# Reading a minibinder interface on a DeoR-type protein

The target was an HTH deoR-type domain-containing protein from Bacillota. Its binding site spanned a helix (including Lys87, Ser90 and Leu91), neighbouring strands (Val229, Val250 and Met252) and loops (Glu93, Arg202 and Asn248).

Target sequence: MKKERIEEIAELLDKRGKLTLEQLDEHFPNVSQMTIRRDLLQLEQEGRVIRVRGGAMSVKEVQKVSGETYTRKIASQTDEKITIAQKAASLVEENSSIFMDGGTTALYLAKELPDIDIHVFTNGLAVAIELAKKKNMKVTMLGGQVMPENLSTSSPSAKMYFENTNFELAIISASAFTPEDGFSCGSQVEADLLILARKKARSVYMMLDSSKIGKIMPYTFAHLDDINVLITDNNFPPELKAKFAQENIVVM

Starting binder: SKREERLERLRERLRFTKVKLRVAKYEYKKAINADSPEEKIQEIRRRIAYVSKEVQKLIKEIAKAQ

Predicted starting complex, target first:
Amino acid sequence: MKKERIEEIAELLDKRGKLTLEQLDEHFPNVSQMTIRRDLLQLEQEGRVIRVRGGAMSVKEVQKVSGETYTRKIASQTDEKITIAQKAASLVEENSSIFMDGGTTALYLAKELPDIDIHVFTNGLAVAIELAKKKNMKVTMLGGQVMPENLSTSSPSAKMYFENTNFELAIISASAFTPEDGFSCGSQVEADLLILARKKARSVYMMLDSSKIGKIMPYTFAHLDDINVLITDNNFPPELKAKFAQENIVVM
Amino acid sequence: SKREERLERLRERLRFTKVKLRVAKYEYKKAINADSPEEKIQEIRRRIAYVSKEVQKLIKEIAKAQ
Repeated sequence: MKKERIEEIAELLDKRGKLTLEQLDEHFPNVSQMTIRRDLLQLEQEGRVIRVRGGAMSVKEVQKVSGETYTRKIASQTDEKITIAQKAASLVEENSSIFMDGGTTALYLAKELPDIDIHVFTNGLAVAIELAKKKNMKVTMLGGQVMPENLSTSSPSAKMYFENTNFELAIISASAFTPEDGFSCGSQVEADLLILARKKARSVYMMLDSSKIGKIMPYTFAHLDDINVLITDNNFPPELKAKFAQENIVVM
Repeated sequence: SKREERLERLRERLRFTKVKLRVAKYEYKKAINADSPEEKIQEIRRRIAYVSKEVQKLIKEIAKAQ
């Protein structure tokens, strides 16, 4: 009975990706929530689920999404990323100090930016290469161990540099977004870096293509009240625009 | 000091209002390039005018507070 229930929970999570404690209670009405929490703890110890606020996520589903190569990410959502990059480039002013993350959308932005007098700090290798081609830009590459899935640095040494740096603007991206869970990514080290970057910036612009809406990754690094501008594509849901407007966020 | 706190709040508001202006100008340019309906273009133009006045008001308030 216990072994069959635990296996059933794991299979249900693997099919659905994420389940709330409420949804698990509904599926197992004759089992106490304490027992379900205990089962989730055992599955987490076995490396099969990740417990999150209010529920659990399938490790298999998180690994499937997080395991995308940088090359595959660059080639996905191409039109959306070009649109976002054009919008973001229009907001960058000369004589600014800017942090740009290492995501593939940031690479499209690096390609779209005109050759203007700004100082860009980045942890992205490909981003730094593109920006360094521009004669009027100063580019500071944050060092550390390279993470191959994003071609970016996300080590303690990169975080130490951030603690002593301030930005006028942070332009960052997320792997997933819901209104309830905020902006999230699949790496705790990446999330910690992005939290530091947004806290060191006077303004925060979030780049998010619409395919990321309704998804959740394990590590939230920002909520609506942490950003000033959302830069998105033409498929952004109108009802979400209203929610962002209520939070005094400009949506492009 | 109280003066410095007020100046910082005003400067933050100015930064945010300038962002709104740049977004509206971008939307105007895209609407022109897409041959959007005149009603939409006029709506964006009115928004630019409104936000531009707010920027000027904040610049004057900052100058007075210095």

The 66-residue minibinder met this site with its first helix; residues numbered above 66 belong to the target. All structures and binding outcomes here came from computation, and none was measured. Each variant was built on the running best and compared with it.

## Binder position 26 and the target helix

Carrying E8R+Y26H+E27Q, the binder was predicted to bind far worse than the starting design. No reliable pose emerged. The binder's Glu8 and Glu27 had lacked steady contacts, whereas Tyr26 had rested against the target's Lys87, Ser90 and Met252. That made the smaller, more polar histidine the likeliest suspect.

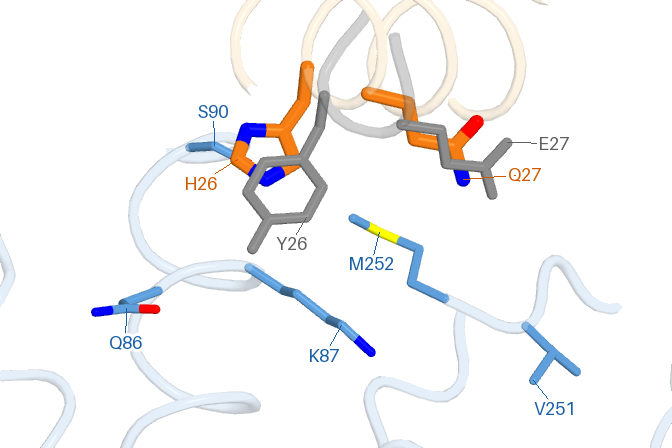
Y26H and E27Q near the target's Lys87, Ser90 and Met252, with old side chains gray, new ones orange and target residues blue. Here and below, any dashes link polar atoms that lie close in one sampled model; only those that persist from model to model count as bonds in the text.

R15N+V23A+Y26L made the modelled binding much worse, with no dependable placement of the binder. Alanine shortened Val23, which had covered the target's Val250 and Met252, while leucine removed the ring at 26. Both could have cost nonpolar packing, and Arg15's contact with the target's Arg202 was also at stake.

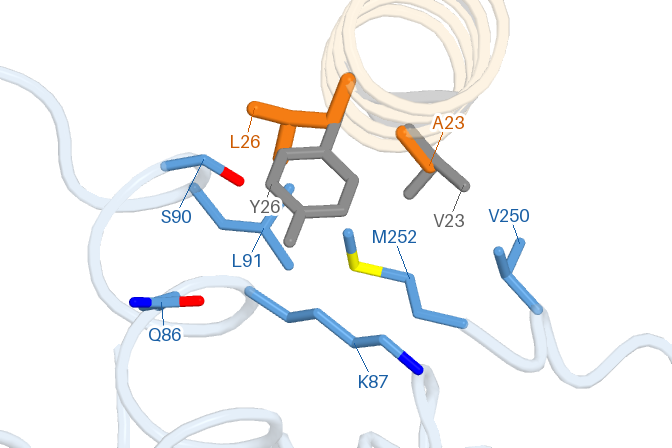
Y26L and V23A, overlaid on the earlier pose, near the target's Lys87, Val250 and Met252.

With R15M+K20R+Y26D, predicted binding came out far weaker than for the running best. The pose was unresolved. A short, charged aspartate seemed a poor replacement for a ring lying against the target's Met252, though the substitutions facing Arg202 and Val250 may have contributed.

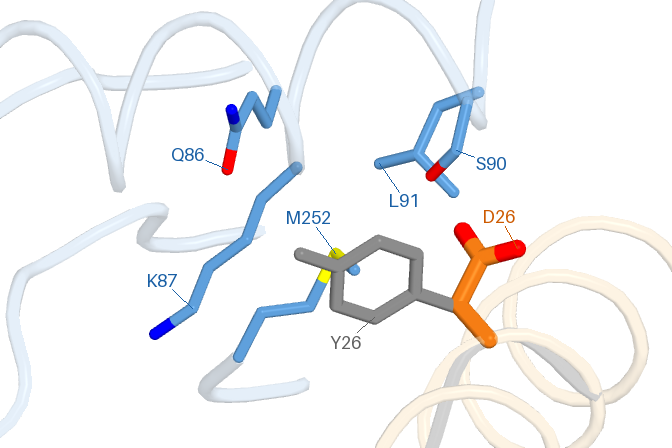
Y26D, overlaid on the earlier pose, near the target's Lys87, Ser90 and Met252.

Y26W left the binder's predicted hold looser. Tryptophan still reached the target's Lys87 and Met252 but lost tyrosine's contact with Ser90. This lone substitution suggested that the ring's shape mattered, and that extra aromatic surface could not make up for a poorer fit.

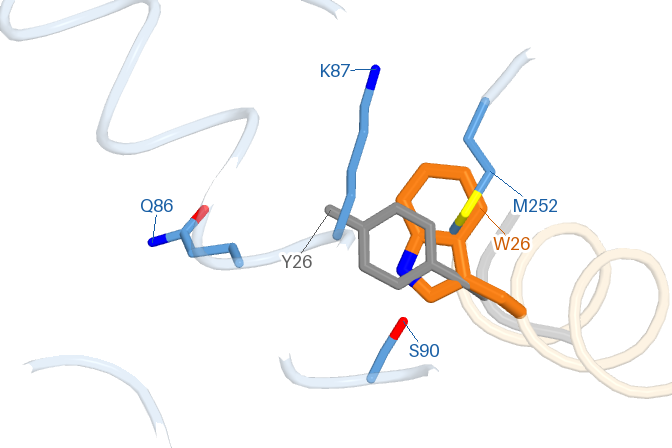
Y26W beside the target's Gln86, Lys87, Ser90 and Met252.

## The middle of the binder helix and the target strands

Carrying F16K, the binder was expected to bind worse than the running best. Phenylalanine had lain against the target's Asn248 and Val250, while lysine only grazed Asn228. The flexible, charged chain apparently gave up that packing without finding a useful polar partner.

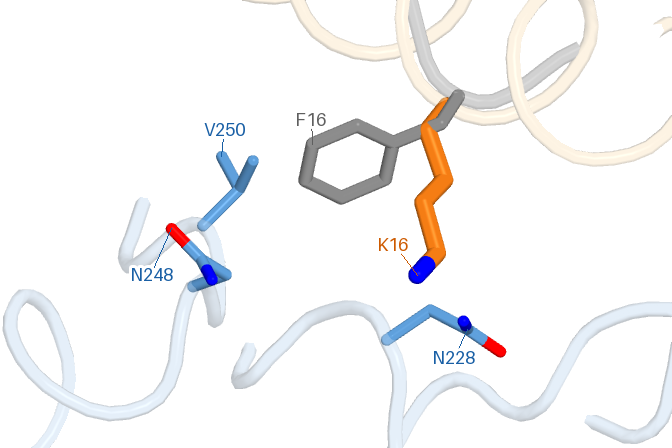
F16K with the target's Asn228, Asn248 and Val250.

K20Q+Y26I+E27L made the binder engage the target far worse in the prediction. No trustworthy pose remained. Branched isoleucine probably could not reproduce Tyr26's flat contact surface, although Lys20, which had leaned on the target's Val250, was replaced at the same time.

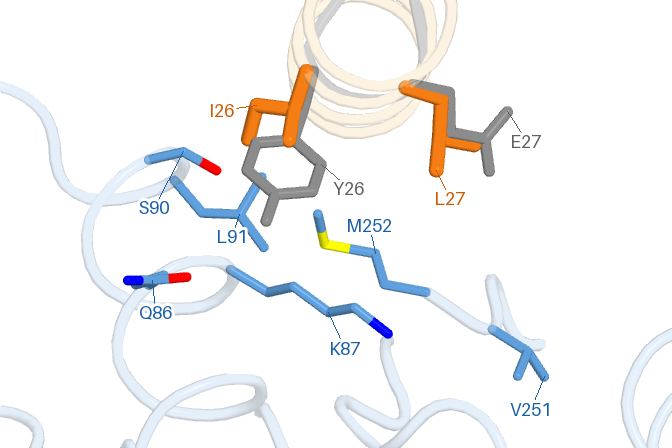
Y26I and E27L, overlaid on the earlier pose, near the target's Lys87, Ser90 and Met252.

With E8D+F16Y+R22E, computed binding came out much weaker, and the binder's placement was uncertain. Its Arg22 had formed a salt bridge with the target's Glu93, hydrogen-bonded to the Ser90 backbone and packed against Leu91. Glutamate would put like charges together and remove the hydrogen-bond donor, a plausible cause that left Tyr16's own effect unknown.

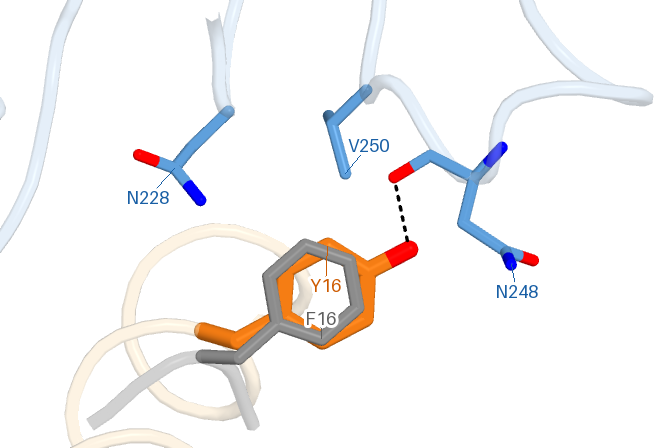
F16Y near the target's Asn228, Asn248 and Val250.

R15M+V19N+V23Y left the modelled grip far looser than that of the running best. There was no convincing pose to inspect. Asparagine put a polar group where Val19 had brushed the target's Tyr205 and Val229, and tyrosine may have crowded Val23's place against Val250 and Met252.

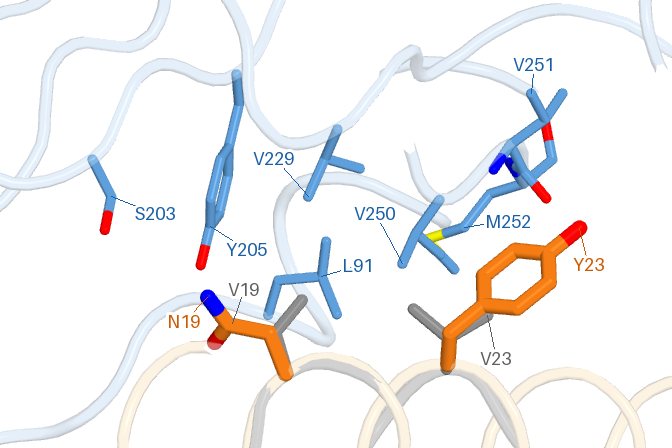
V23Y and V19N, overlaid on the earlier pose, near the target's Tyr205, Val229, Val250 and Met252.

Carrying F16T, the binder was predicted to bind better and became the running best. Threonine only skimmed the target's Val250, giving up phenylalanine's fuller packing there and on Asn248. The contacts did not explain the gain, but a large ring was evidently dispensable.

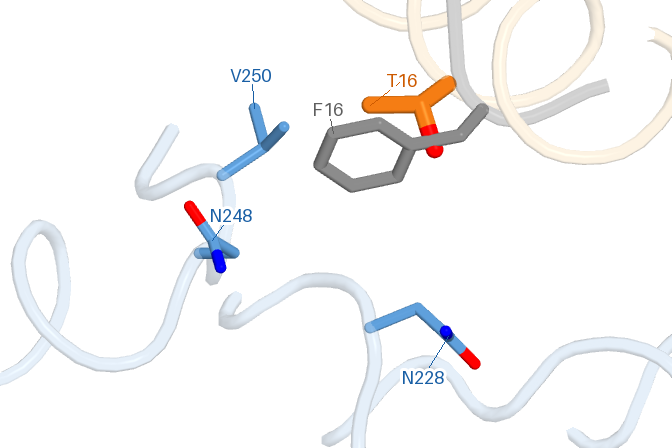
F16T with the target's Asn228, Asn248 and Val250.

E12A+K20L+K53R improved the predicted binding again, and all three were carried forward. Leucine kept Lys20's contact with the target's Val250, plausibly suiting that nonpolar side chain better. Alanine dropped Glu12's faint touch on the target's Asn228, and position 53, in the second helix, had no steady contact before or after. Their separate contributions were unresolved.

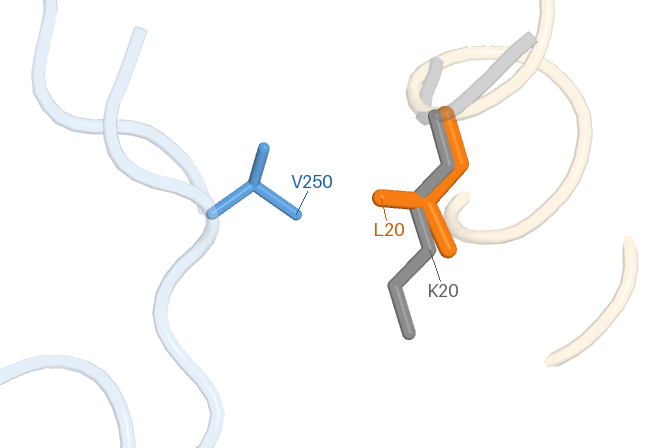
K20L beside the target's Val250.

## The binder face spanning Arg202 to Met252

With V23I+V51F+E61Q, computed binding came out about equal to the running best, which was retained. Isoleucine rested on the target's Met252 just as valine had, so the extra carbon seemed tolerated. Binder positions 51 and 61 made no lasting target contact in either form.

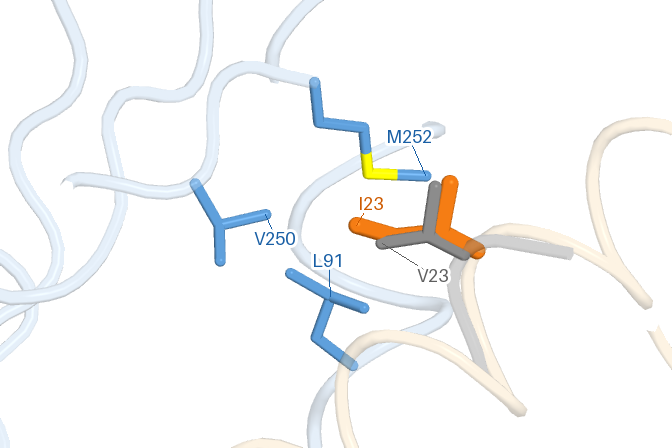
V23I near the target's Leu91, Val250 and Met252.

V19A+R22K+Y26F left the predicted hold much looser, with no credible pose. Each substitution looked mild, yet alanine shortened the side chain resting on the target's Val229, lysine lacked Arg22's broad hydrogen-bonding head, and phenylalanine lacked Tyr26's hydroxyl. Any or all of these losses could have mattered.

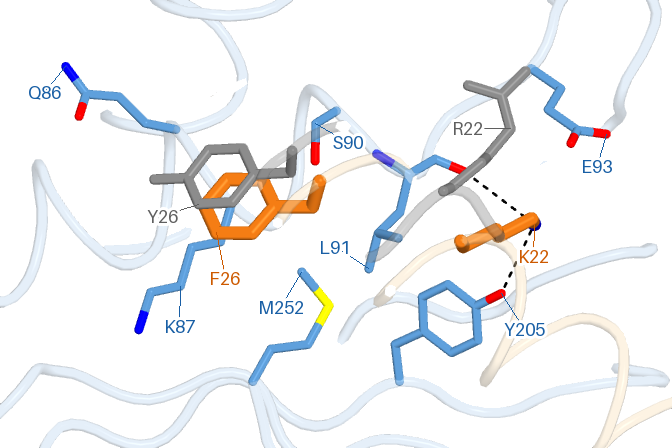
Y26F and R22K near the target's Lys87, Ser90, Glu93 and Met252.

Carrying R15E+L20F+V23Y, the binder was expected to bind far worse, and it found no well-defined pose. Glutamate might have relieved the repulsion between binder Arg15 and target Arg202. Any such benefit was perhaps overwhelmed by fitting bulky rings where Leu20 and Val23 had met the target's Val250 and Met252.

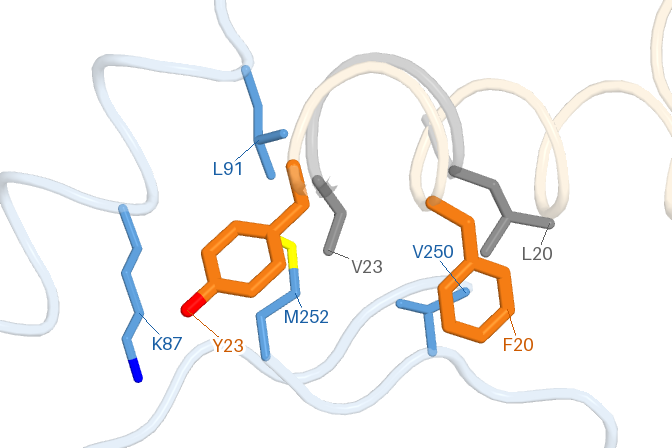
V23Y and L20F near the target's Leu91, Val250 and Met252.

K18I+R22Q+Y26E made the modelled binding much worse. The binder adopted a different pose, in which Ile18 lay on the target's Val229, whereas Lys18 had brushed Glu93. Gln22 traded arginine's contacts for hydrogen bonds to the target's Ser203, Asn228 and Arg202 backbone, and Glu26 had no steady partner. These new contacts apparently could not replace those of Arg22 and Tyr26.

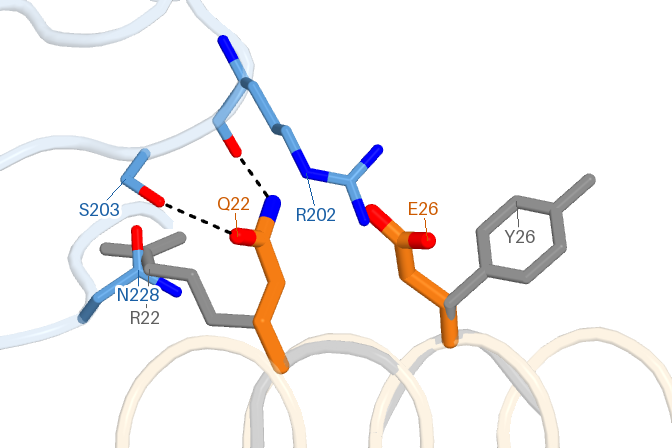
R22Q and Y26E, with the old binder overlaid on the new pose, and the target's Arg202, Ser203 and Asn228.

With T16R+V23I+V51F, predicted binding came out stronger, and all three were kept. Where threonine had only skimmed the target's Val250, arginine packed against it and hydrogen-bonded to the Asn248 backbone, which lysine had not done earlier. Ile23 stayed on Met252, and Phe51 had no steady target contact. Elsewhere, binder Val19 gained packing on Leu91, while Arg15 stopped packing on Arg202 but remained close. Since V23I+V51F had changed little alongside E61Q, Arg16 was the likeliest source of the gain, though it was never tested alone.

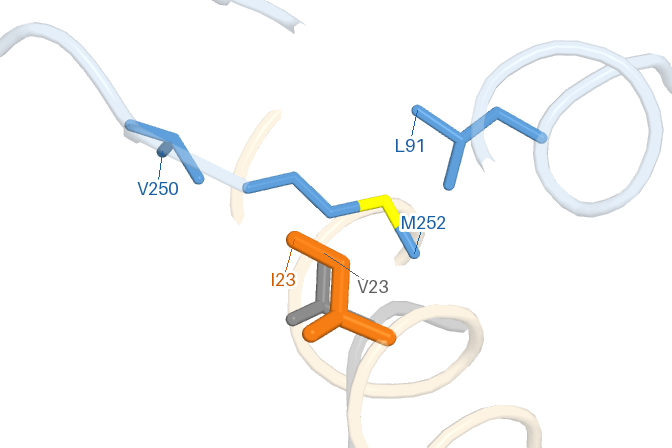
V23I alongside the target's Leu91, Val250 and Met252.

## What the target wanted from a binder

That last variant was the best overall. It differed from the start by E12A+F16R+K20L+V23I+V51F+K53R, had a confidently modelled interface and was predicted to bind far better.

Final binder: SKREERLERLRARLRRTKVLLRIAKYEYKKAINADSPEEKIQEIRRRIAYFSREVQKLIKEIAKAQ

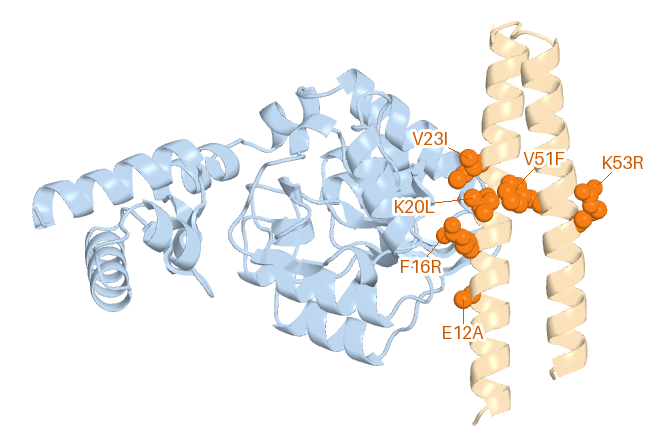
The final complex, with the target pale blue, the binder pale orange and side chains that differ from the start as orange spheres.

The predictions favored an aliphatic strip along the binder's first helix: Val19 on the target's Leu91 and Val229, Leu20 on Val250, and valine or isoleucine at 23 on Met252. Around that strip, they favored Arg22 for the target's Glu93 and Ser90 backbone, Tyr26 across Gln86, Lys87, Ser90 and Met252, and Arg16 reaching the Asn248 backbone.

They disfavored tryptophan at 26 and lysine at 16, each tested alone. Every variant that replaced Tyr26 or Arg22 was predicted to bind worse. So were those with rings at 20 or 23, or with alanine or asparagine at 19, though these came only in combinations. Binder Arg15 still sat near the like-charged target Arg202, but its replacements always arrived with other substitutions, so the value of removing that charge remained open.